A tryptophan, with its broad indole ring, sits among the charged and polar side chains of a largely helical surface on ANL44, a protein from Synechococcus elongatus. A 69-residue minibinder lies against this surface with two helices.

Target sequence: MAVSSTFRYALIALIEVAKIRETGGVLQIEEIASQQHLPTKYLGQILTLLRKQGFLISQRGRHGGYRLAREPWQIRLIDIYYSLEEAQQAGASLPSHATSSAMVVDQLLHQIEAAWREPLEHYTLQDLRDQAEGLSDRSRMFYI

Starting binder: MPSEEEVDEFARRVYFRRAGRLAERYIKEGRDPEEVEAFREYAERHYPIFLEFMRQVNREEKRRRERRQ

This is the structural model for those sequences.
């Protein structure tokens, strides 16, 4: 239910990669780490996971880095969420639900989880990129 | 402070200007015309969702400024 720091930083990294997709460029890990004040090792783990899940393509060489494997408007946030949740949930076991108390609690938690995931089903990476650009726009005071 | 109507009008101009630039880029890249049209349809259908998201971001930014007083 709670948003993991891995998911938060994955979204931030994907926004930055999406920004330079329009120029055909690639984004190096050091650029993201510097801009977002993240440890490079931690960001590297996240980018590797995103590549394995099919969101990024790595390019090798001196001028290599990462680029998006799909268009930002084709990537729903829920797709990213489930890919990261599956990777982090490997080997986890769920408790038995043998009691009426557990069943009531599980039903409540299911309803809460469904409600907070609903925006992830509607928003895309394009939305995040557009909002981030709008906040940095010199005319953004019109949004307040 | 701009009115809600002024904010919405500005948001619409910015959103569709950016969508247009992206579509033009796709055309210059030689993308399939059907793919470009799918993006244009997405952009039209998606604007209300973008607008609601922008409003939520703006409300959170305002709350952060008020907490700094």
């Amino acid at each position: 239910m709670a948003v993991s720091s891995t998911f938060r930083y994955a979204l931030i990294a994907l926004i930055e990669v999406a920004k330079i997709r329009e120029t055909g460029g690639v984004l190096q890990i050091e650029e993201i780490a510097s801009q977002q004040h993240l440890p490079t090792k931690y960001l590297g783990q996240i980018l590797t996971l995103l590549r394995k899940q099919g969101f990024l393509i790595s390019q090798r060489g001196r001028h290599g880095g990462y680029r998006l494997a799909r268009e930002p408007w084709q990537i729903r946030l829920i797709d990213i969420y489930y890919s990261l949740e599956e990777a982090q949930q490997a080997g986890a076991s769920l408790p038995s639900h043998a009691t009426s108390s557990a069943m009531v609690v599980d039903q409540l938690l299911h309803q809460i989880e469904a409600a907070w995931r609903e925006p992830l089903e509607h928003y895309t990476l394009q939305d995040l990129r557009d909002q981030a650009e709008g906040l940095s726009d010199r005319s953004r005071m019109f949004y307040i | 402070m701009p009115s809600e109507e002024e904010v919405d009008e500005f948001a619409r101009r910015v959103y569709f200007r950016r969508a247009g630039r992206l579509a033009e880029r796709y055309i210059k890249e030689g993308r399939d015309p059907e793919e470009v049209e799918a993006f244009r349809e997405y952009a039209e259908r998606h604007y209300p969702i973008f607008l609601e998201f922008m409003r939520q971001v703006n409300r959170e930014e305002k709350r952060r400024r008020e907490r700094r007083q």

Every structure and outcome here comes from computer prediction, so the effects on binding are informed guesses rather than measurements.

At the start, the binder's first helix and the following loop face the target's Glu22, Glu71, Asp130 and Glu133. Its second helix runs from the target's Trp73 along the stretch from His122 to Leu135. Swaps are always in the binder, and each variant is compared with the parent, the best design so far.

Were the binder to carry V14F/Y15Q, how would it fare?

Result: Likely far worse than the parent. Both positions are in the first helix, where Val14 has no lasting contact and Tyr15 only grazes the target's Asp130. With a ring added at one and removed at the other, the binder cannot be placed reliably. The sparse original contacts do not explain this, and neither swap can be singled out.

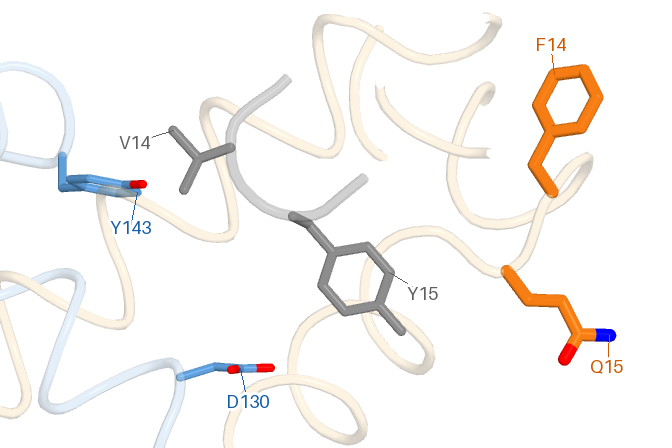
V14F/Y15Q laid onto the parent's pose near the target's Asp130 and Tyr143, with old side chains gray, new ones orange and target residues blue. In every panel, a dashed line is a polar contact in that particular model; the description keeps to bonds found in a majority of the models.

Does Y42L/F50Y strengthen binding?

Result: No, predicted binding gets much weaker. In the parent's second helix, Tyr42 rests against the target's Trp73 and Thr124 and hydrogen bonds to the latter, while Phe50 lies on Asp130 and Gln131. The variant has no dependable pose. Leucine lacks both the ring and the hydroxyl of Tyr42, a plausible cause, though the hydroxyl added at position 50 may also matter.

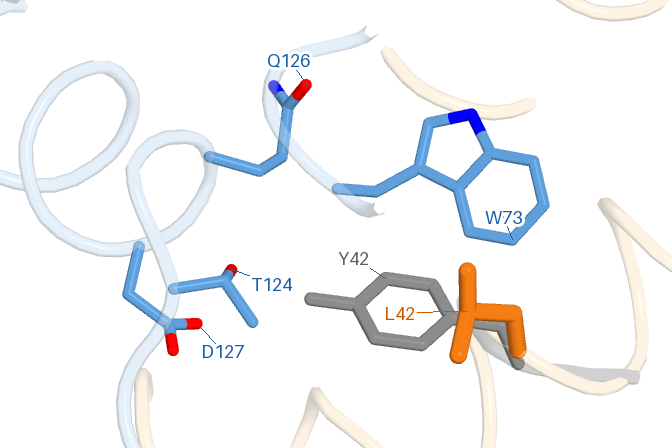
Y42L laid onto the parent's pose, with the target's Trp73, Thr124, Gln126 and Asp127.

Is F50H bad news for binding?

Result: No, predicted binding rises. Histidine keeps the packing that Phe50 has on the target's Asp130, but gives up the packing and backbone hydrogen bond with Gln131. The contacts alone do not account for the gain, although a smaller, polar ring may be more comfortable beside a carboxylate. F50H is carried forward in the new parent.

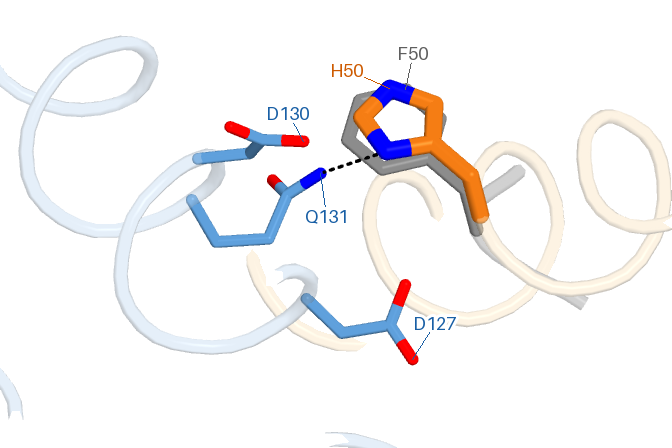
F50H beside the target's Asp127, Asp130 and Gln131.

Does R18M/N58F weaken or strengthen binding?

Result: It is predicted to weaken it greatly. The binder's Arg18, in the first helix, forms a salt bridge with the target's Asp130, and its Asn58, in the second, hydrogen bonds to the target's Arg138. Neither hydrophobic replacement can make the same bond, and no convincing pose emerges. Either loss could be responsible.

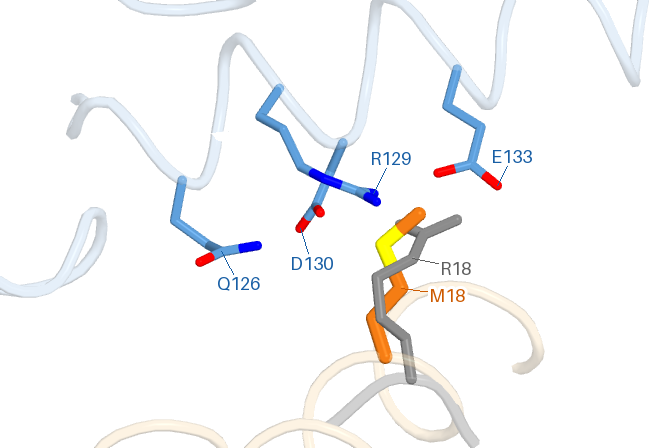
R18M laid onto the parent's pose, with the target's Gln126, Arg129, Asp130 and Glu133.

What is the expected outcome of V7I?

Result: Binding is likely comparable to the parent's. Position 7 lies early in the first helix, and neither valine nor isoleucine touches the target consistently. The extra carbon apparently finds nothing to grip, and Val7 stays.

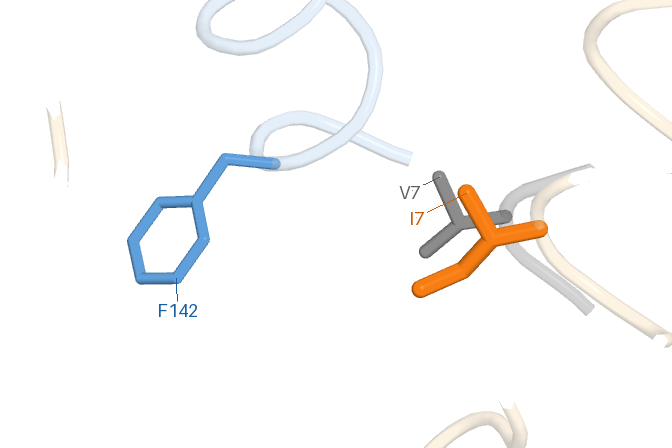
V7I and the target's Phe142.

How would the binder fare with F39Y?

Result: Likely better than the parent. Both rings pack against the target's Trp73 from the second helix. Elsewhere, the binder's Arg18 picks up a salt bridge to the target's Glu22 and packing on Arg129. Tyrosine may suit this spot by preserving the aromatic contact while offering a hydroxyl to polar surroundings, though it shows no new hydrogen bond to the target. F39Y joins F50H in the parent.

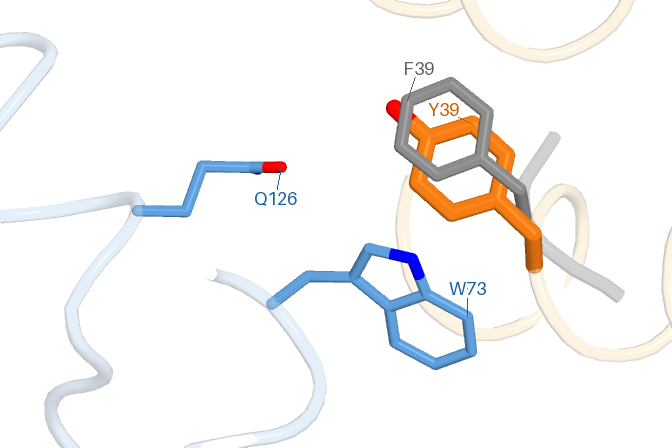
F39Y beside the target's Trp73 and Gln126.

Does L22R strengthen binding?

Result: No, binding is predicted to get weaker. The binder's Leu22, in the first helix, only brushes the target's Trp73 and Gln126. Arginine forms salt bridges with the target's Glu22 and Asp130 and a hydrogen bond with Gln126, but also approaches the positive Arg129. The binder's Arg18 loses its contact with Glu22 and its packing on Arg129, while gaining a salt bridge to Asp137. These trades do not clearly explain the decline, but they show that extra salt bridges need not improve a design.

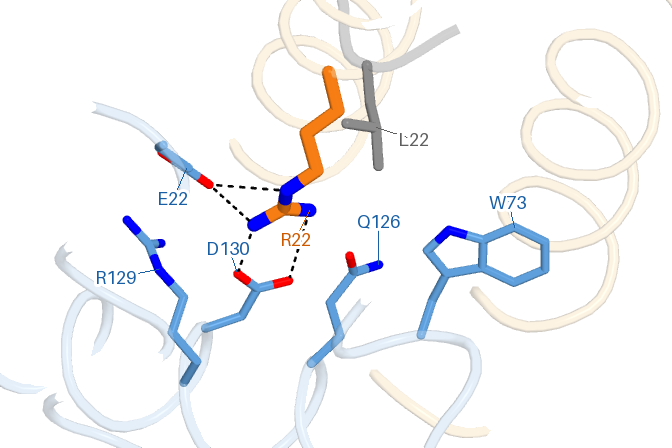
L22R among the target's Glu22, Trp73, Gln126, Arg129 and Asp130.

Is F53K bad news for binding?

Result: Yes, predicted binding suffers badly. From the second helix, Phe53 packs on the target's Tyr123, Asp127, Leu128 and Gln131. Lysine gains a salt bridge to Asp127 but leaves Leu128 and Gln131, and the binder's nearby Ile49 loses His122 and Tyr123. A charge pair seems a poor substitute for a broad ring on this partly hydrophobic patch.

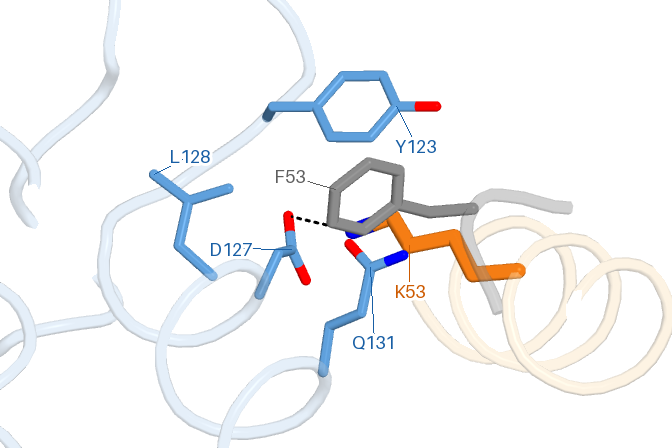
F53K against the target's Tyr123, Asp127, Leu128 and Gln131.

Does L22K weaken or strengthen binding?

Result: Neither; predicted binding holds about steady. Where leucine hardly reaches the target, lysine pairs with its Glu22 and Glu71, though it also nears Arg129. The binder's Arg25 gains a salt bridge to the target's Glu22 as Arg18 loses its own. The gains and losses may simply cancel, and Leu22 stays.

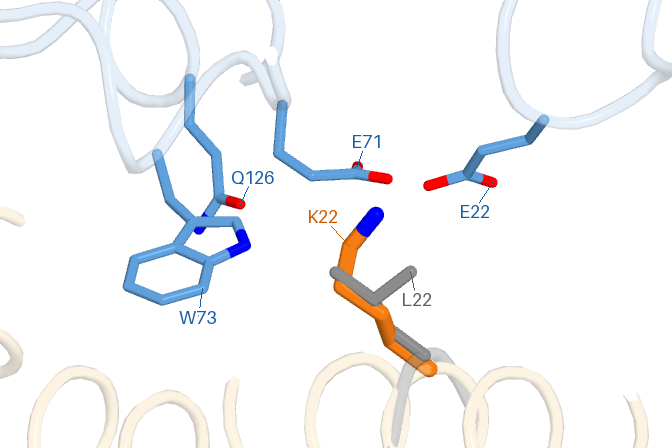
L22K with the target's Glu22, Glu71, Trp73 and Gln126.

What outcome is expected for F53M/E61Y?

Result: Binding is likely impaired relative to the parent. Methionine touches the same target residues as Phe53, and farther along the second helix Tyr61 packs on the target's Leu135 just as Glu61 does. The binder's Arg18 again lets go of Glu22 and stops packing on Arg129. A flexible chain may fill the patch less well than a rigid ring, but the cost cannot be assigned to one swap.

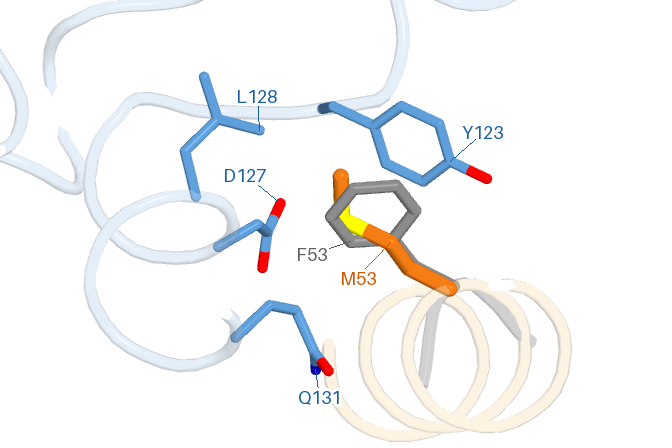
F53M against the target's Tyr123, Asp127, Leu128 and Gln131.

Were the binder to carry R18M alone, how would it fare?

Result: Likely far worse than the parent. Arg18 now forms salt bridges with the target's Glu22, Asp130 and Glu133, while lying against Arg129. Methionine is long but uncharged, and it keeps no stable contact. The attraction to this acidic cluster apparently outweighs any repulsion from Arg129, and losing it could be enough to explain the earlier R18M/N58F result.

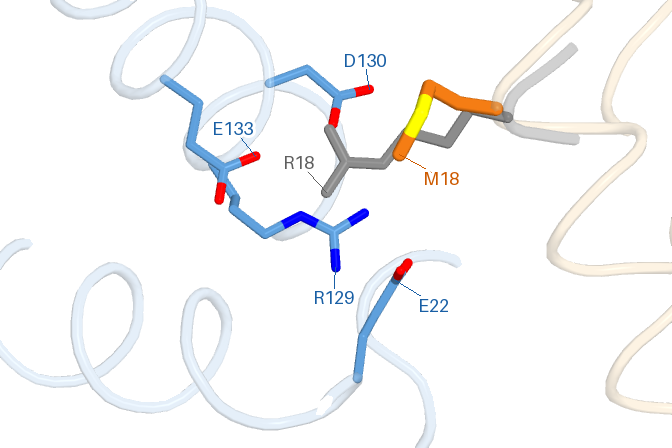
R18M facing the target's Glu22, Arg129, Asp130 and Glu133.

Does R18F strengthen binding?

Result: No, predicted binding gets much weaker. A phenyl ring cannot reproduce arginine's salt bridges, and the binder's position on the target becomes uncertain. Hydrophobic bulk appears ill suited to a spot ringed with carboxylates.

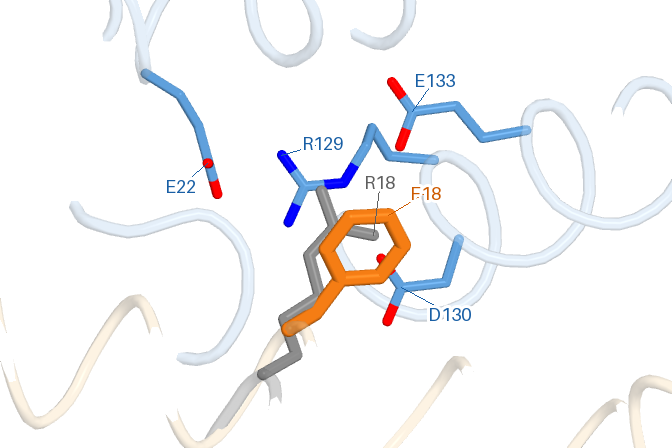
R18F with the target's Glu22, Arg129, Asp130 and Glu133.

Is R18Y bad news for binding?

Result: Yes, predicted binding falls sharply. Tyrosine could in principle donate a hydrogen bond to the acids that Arg18 reaches, yet it makes no lasting contact. The binder's Arg25 pairs with the target's Glu22 without making up the loss. All three replacements at position 18 are neutral, which suggests that the positive charge is what matters.

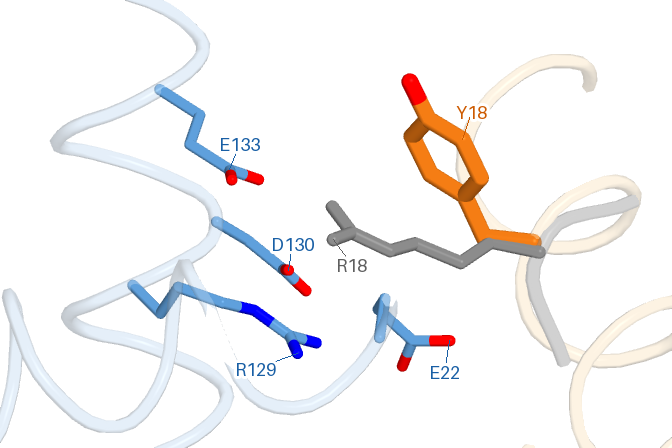
R18Y near the target's Glu22, Arg129, Asp130 and Glu133.

Does Y39M/H46T weaken or strengthen binding?

Result: It is expected to weaken it severely. Both swaps are in the second helix. Met39 still packs on the target's Trp73, but the short Thr46 scarcely reaches Asp127, which His46 both packs on and hydrogen bonds to. The binder shifts, bringing its Phe10 onto the target's Asp137 and Arg138 while Arg18 loses Glu22 and Ile49 loses His122. The missing histidine bond is a reasonable suspect, although the ring at position 39 goes at the same time.

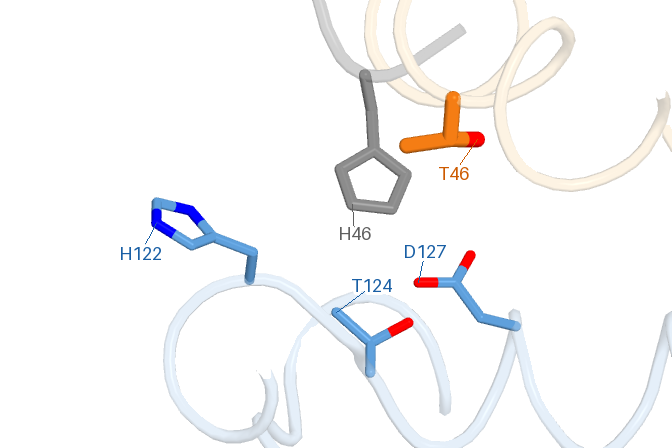
H46T beside the target's His122, Thr124 and Asp127.

What is the expected outcome of V14W/L22R?

Result: Binding is likely much improved over the parent. Where Val14 has no regular partner, tryptophan lies across the target's Asp130, Glu133, Gly134 and Asp137 and hydrogen bonds to Asp137. Glycine's lack of a side chain probably leaves room for the ring, whose NH suits an acidic rim. The binder's Arg22 replaces the glancing contacts of leucine with a salt bridge to the target's Glu22, still close to Arg129.

The pose shifts as well. The binder's Phe10 settles on Asp137 and Arg138, and its Arg25 pairs with the target's Glu22 as Arg18 releases it. Since L22R alone is unfavorable, Trp14 is the likelier source of the gain, but it is not tested by itself and the two may cooperate. Both swaps are carried forward.

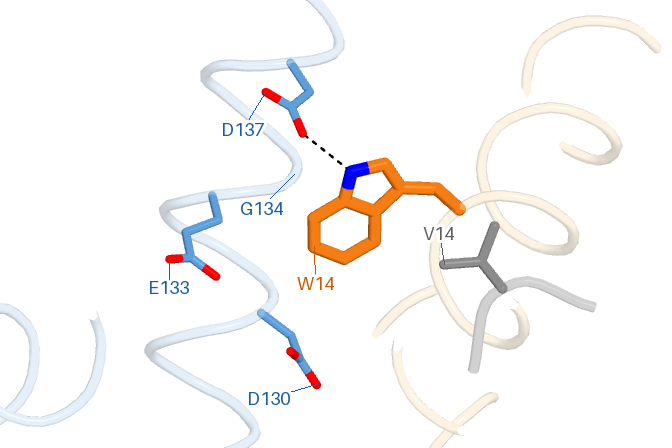
V14W over the target's Asp130, Glu133, Gly134 and Asp137.

How would the binder fare with F53N?

Result: Likely far worse than the parent. In the shifted pose Phe53 packs only on the target's Gln131, yet with the small, polar asparagine no reliable pose is found. As with lysine, removing the hydrophobic ring seems costly. It may also help hold the binder's own helices in place.

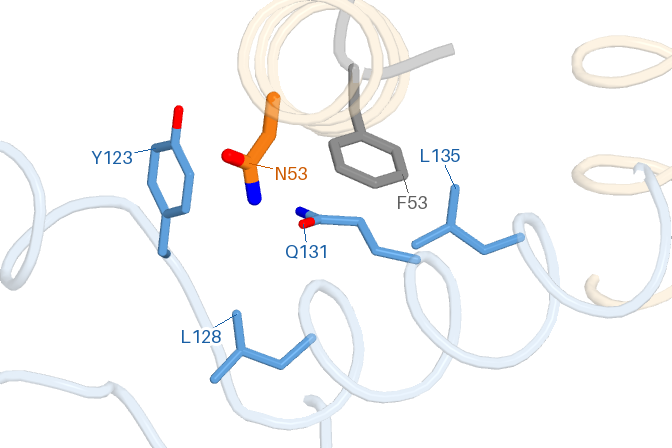
F53N with the target's Tyr123, Leu128, Gln131 and Leu135.

Does Y26F strengthen binding?

Result: No, predicted binding stays about the same. Tyr26, in the first helix, hydrogen bonds to the target's Glu71 and Trp73. Phenylalanine gives up those bonds but still packs on Glu71, so the hydroxyl seems to add little, perhaps because water serves these partners about as well. Tyr26 stays.

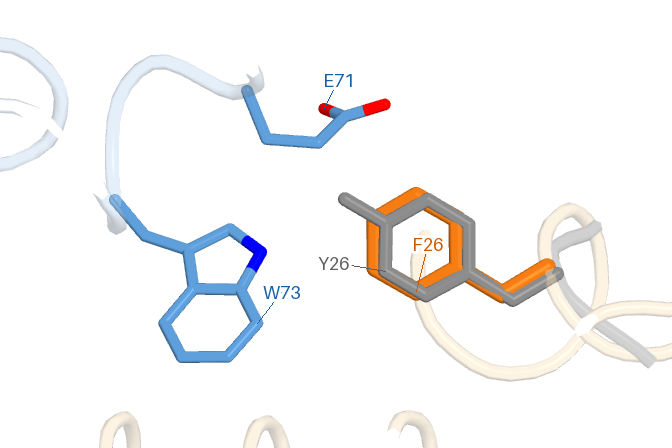
Y26F beside the target's Glu71 and Trp73.

The best design overall carries V14W/L22R/F39Y/F50H. It is predicted to bind far better than the starting binder, and its interface is modelled with confidence.

Final binder: MPSEEEVDEFARRWYFRRAGRRAERYIKEGRDPEEVEAYREYAERHYPIHLEFMRQVNREEKRRRERRQ

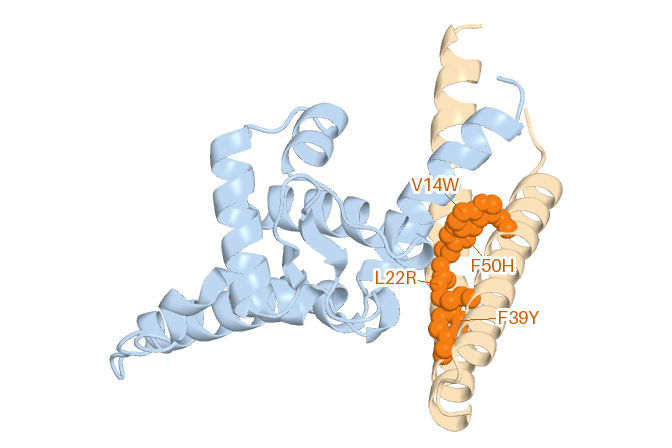
The whole final complex, with the target pale blue, the binder pale orange and side chains that differ from the start as orange spheres.

On the binder's first helix, the predictions favor arginine at position 18, facing the target's acidic cluster and pairing with Glu133 in the final pose. They also favor tryptophan at 14, over the target's Gly134 and bonded to Asp137, at least when accompanied by arginine at 22. Position 26 accepts either tyrosine or phenylalanine against the target's Glu71.

On the second helix, they favor tyrosine at 39 against the target's Trp73, histidine at 50 against Asp130, and phenylalanine at 53 by Gln131. The binder's Tyr42 and His46, which hydrogen bond around the target's Thr124 and Asp127, look worth keeping, though each is changed only alongside another swap. The predictions argue against neutral side chains at 18, against replacing the ring at 53 with a charged or small polar group, and against assuming that an added salt bridge will help.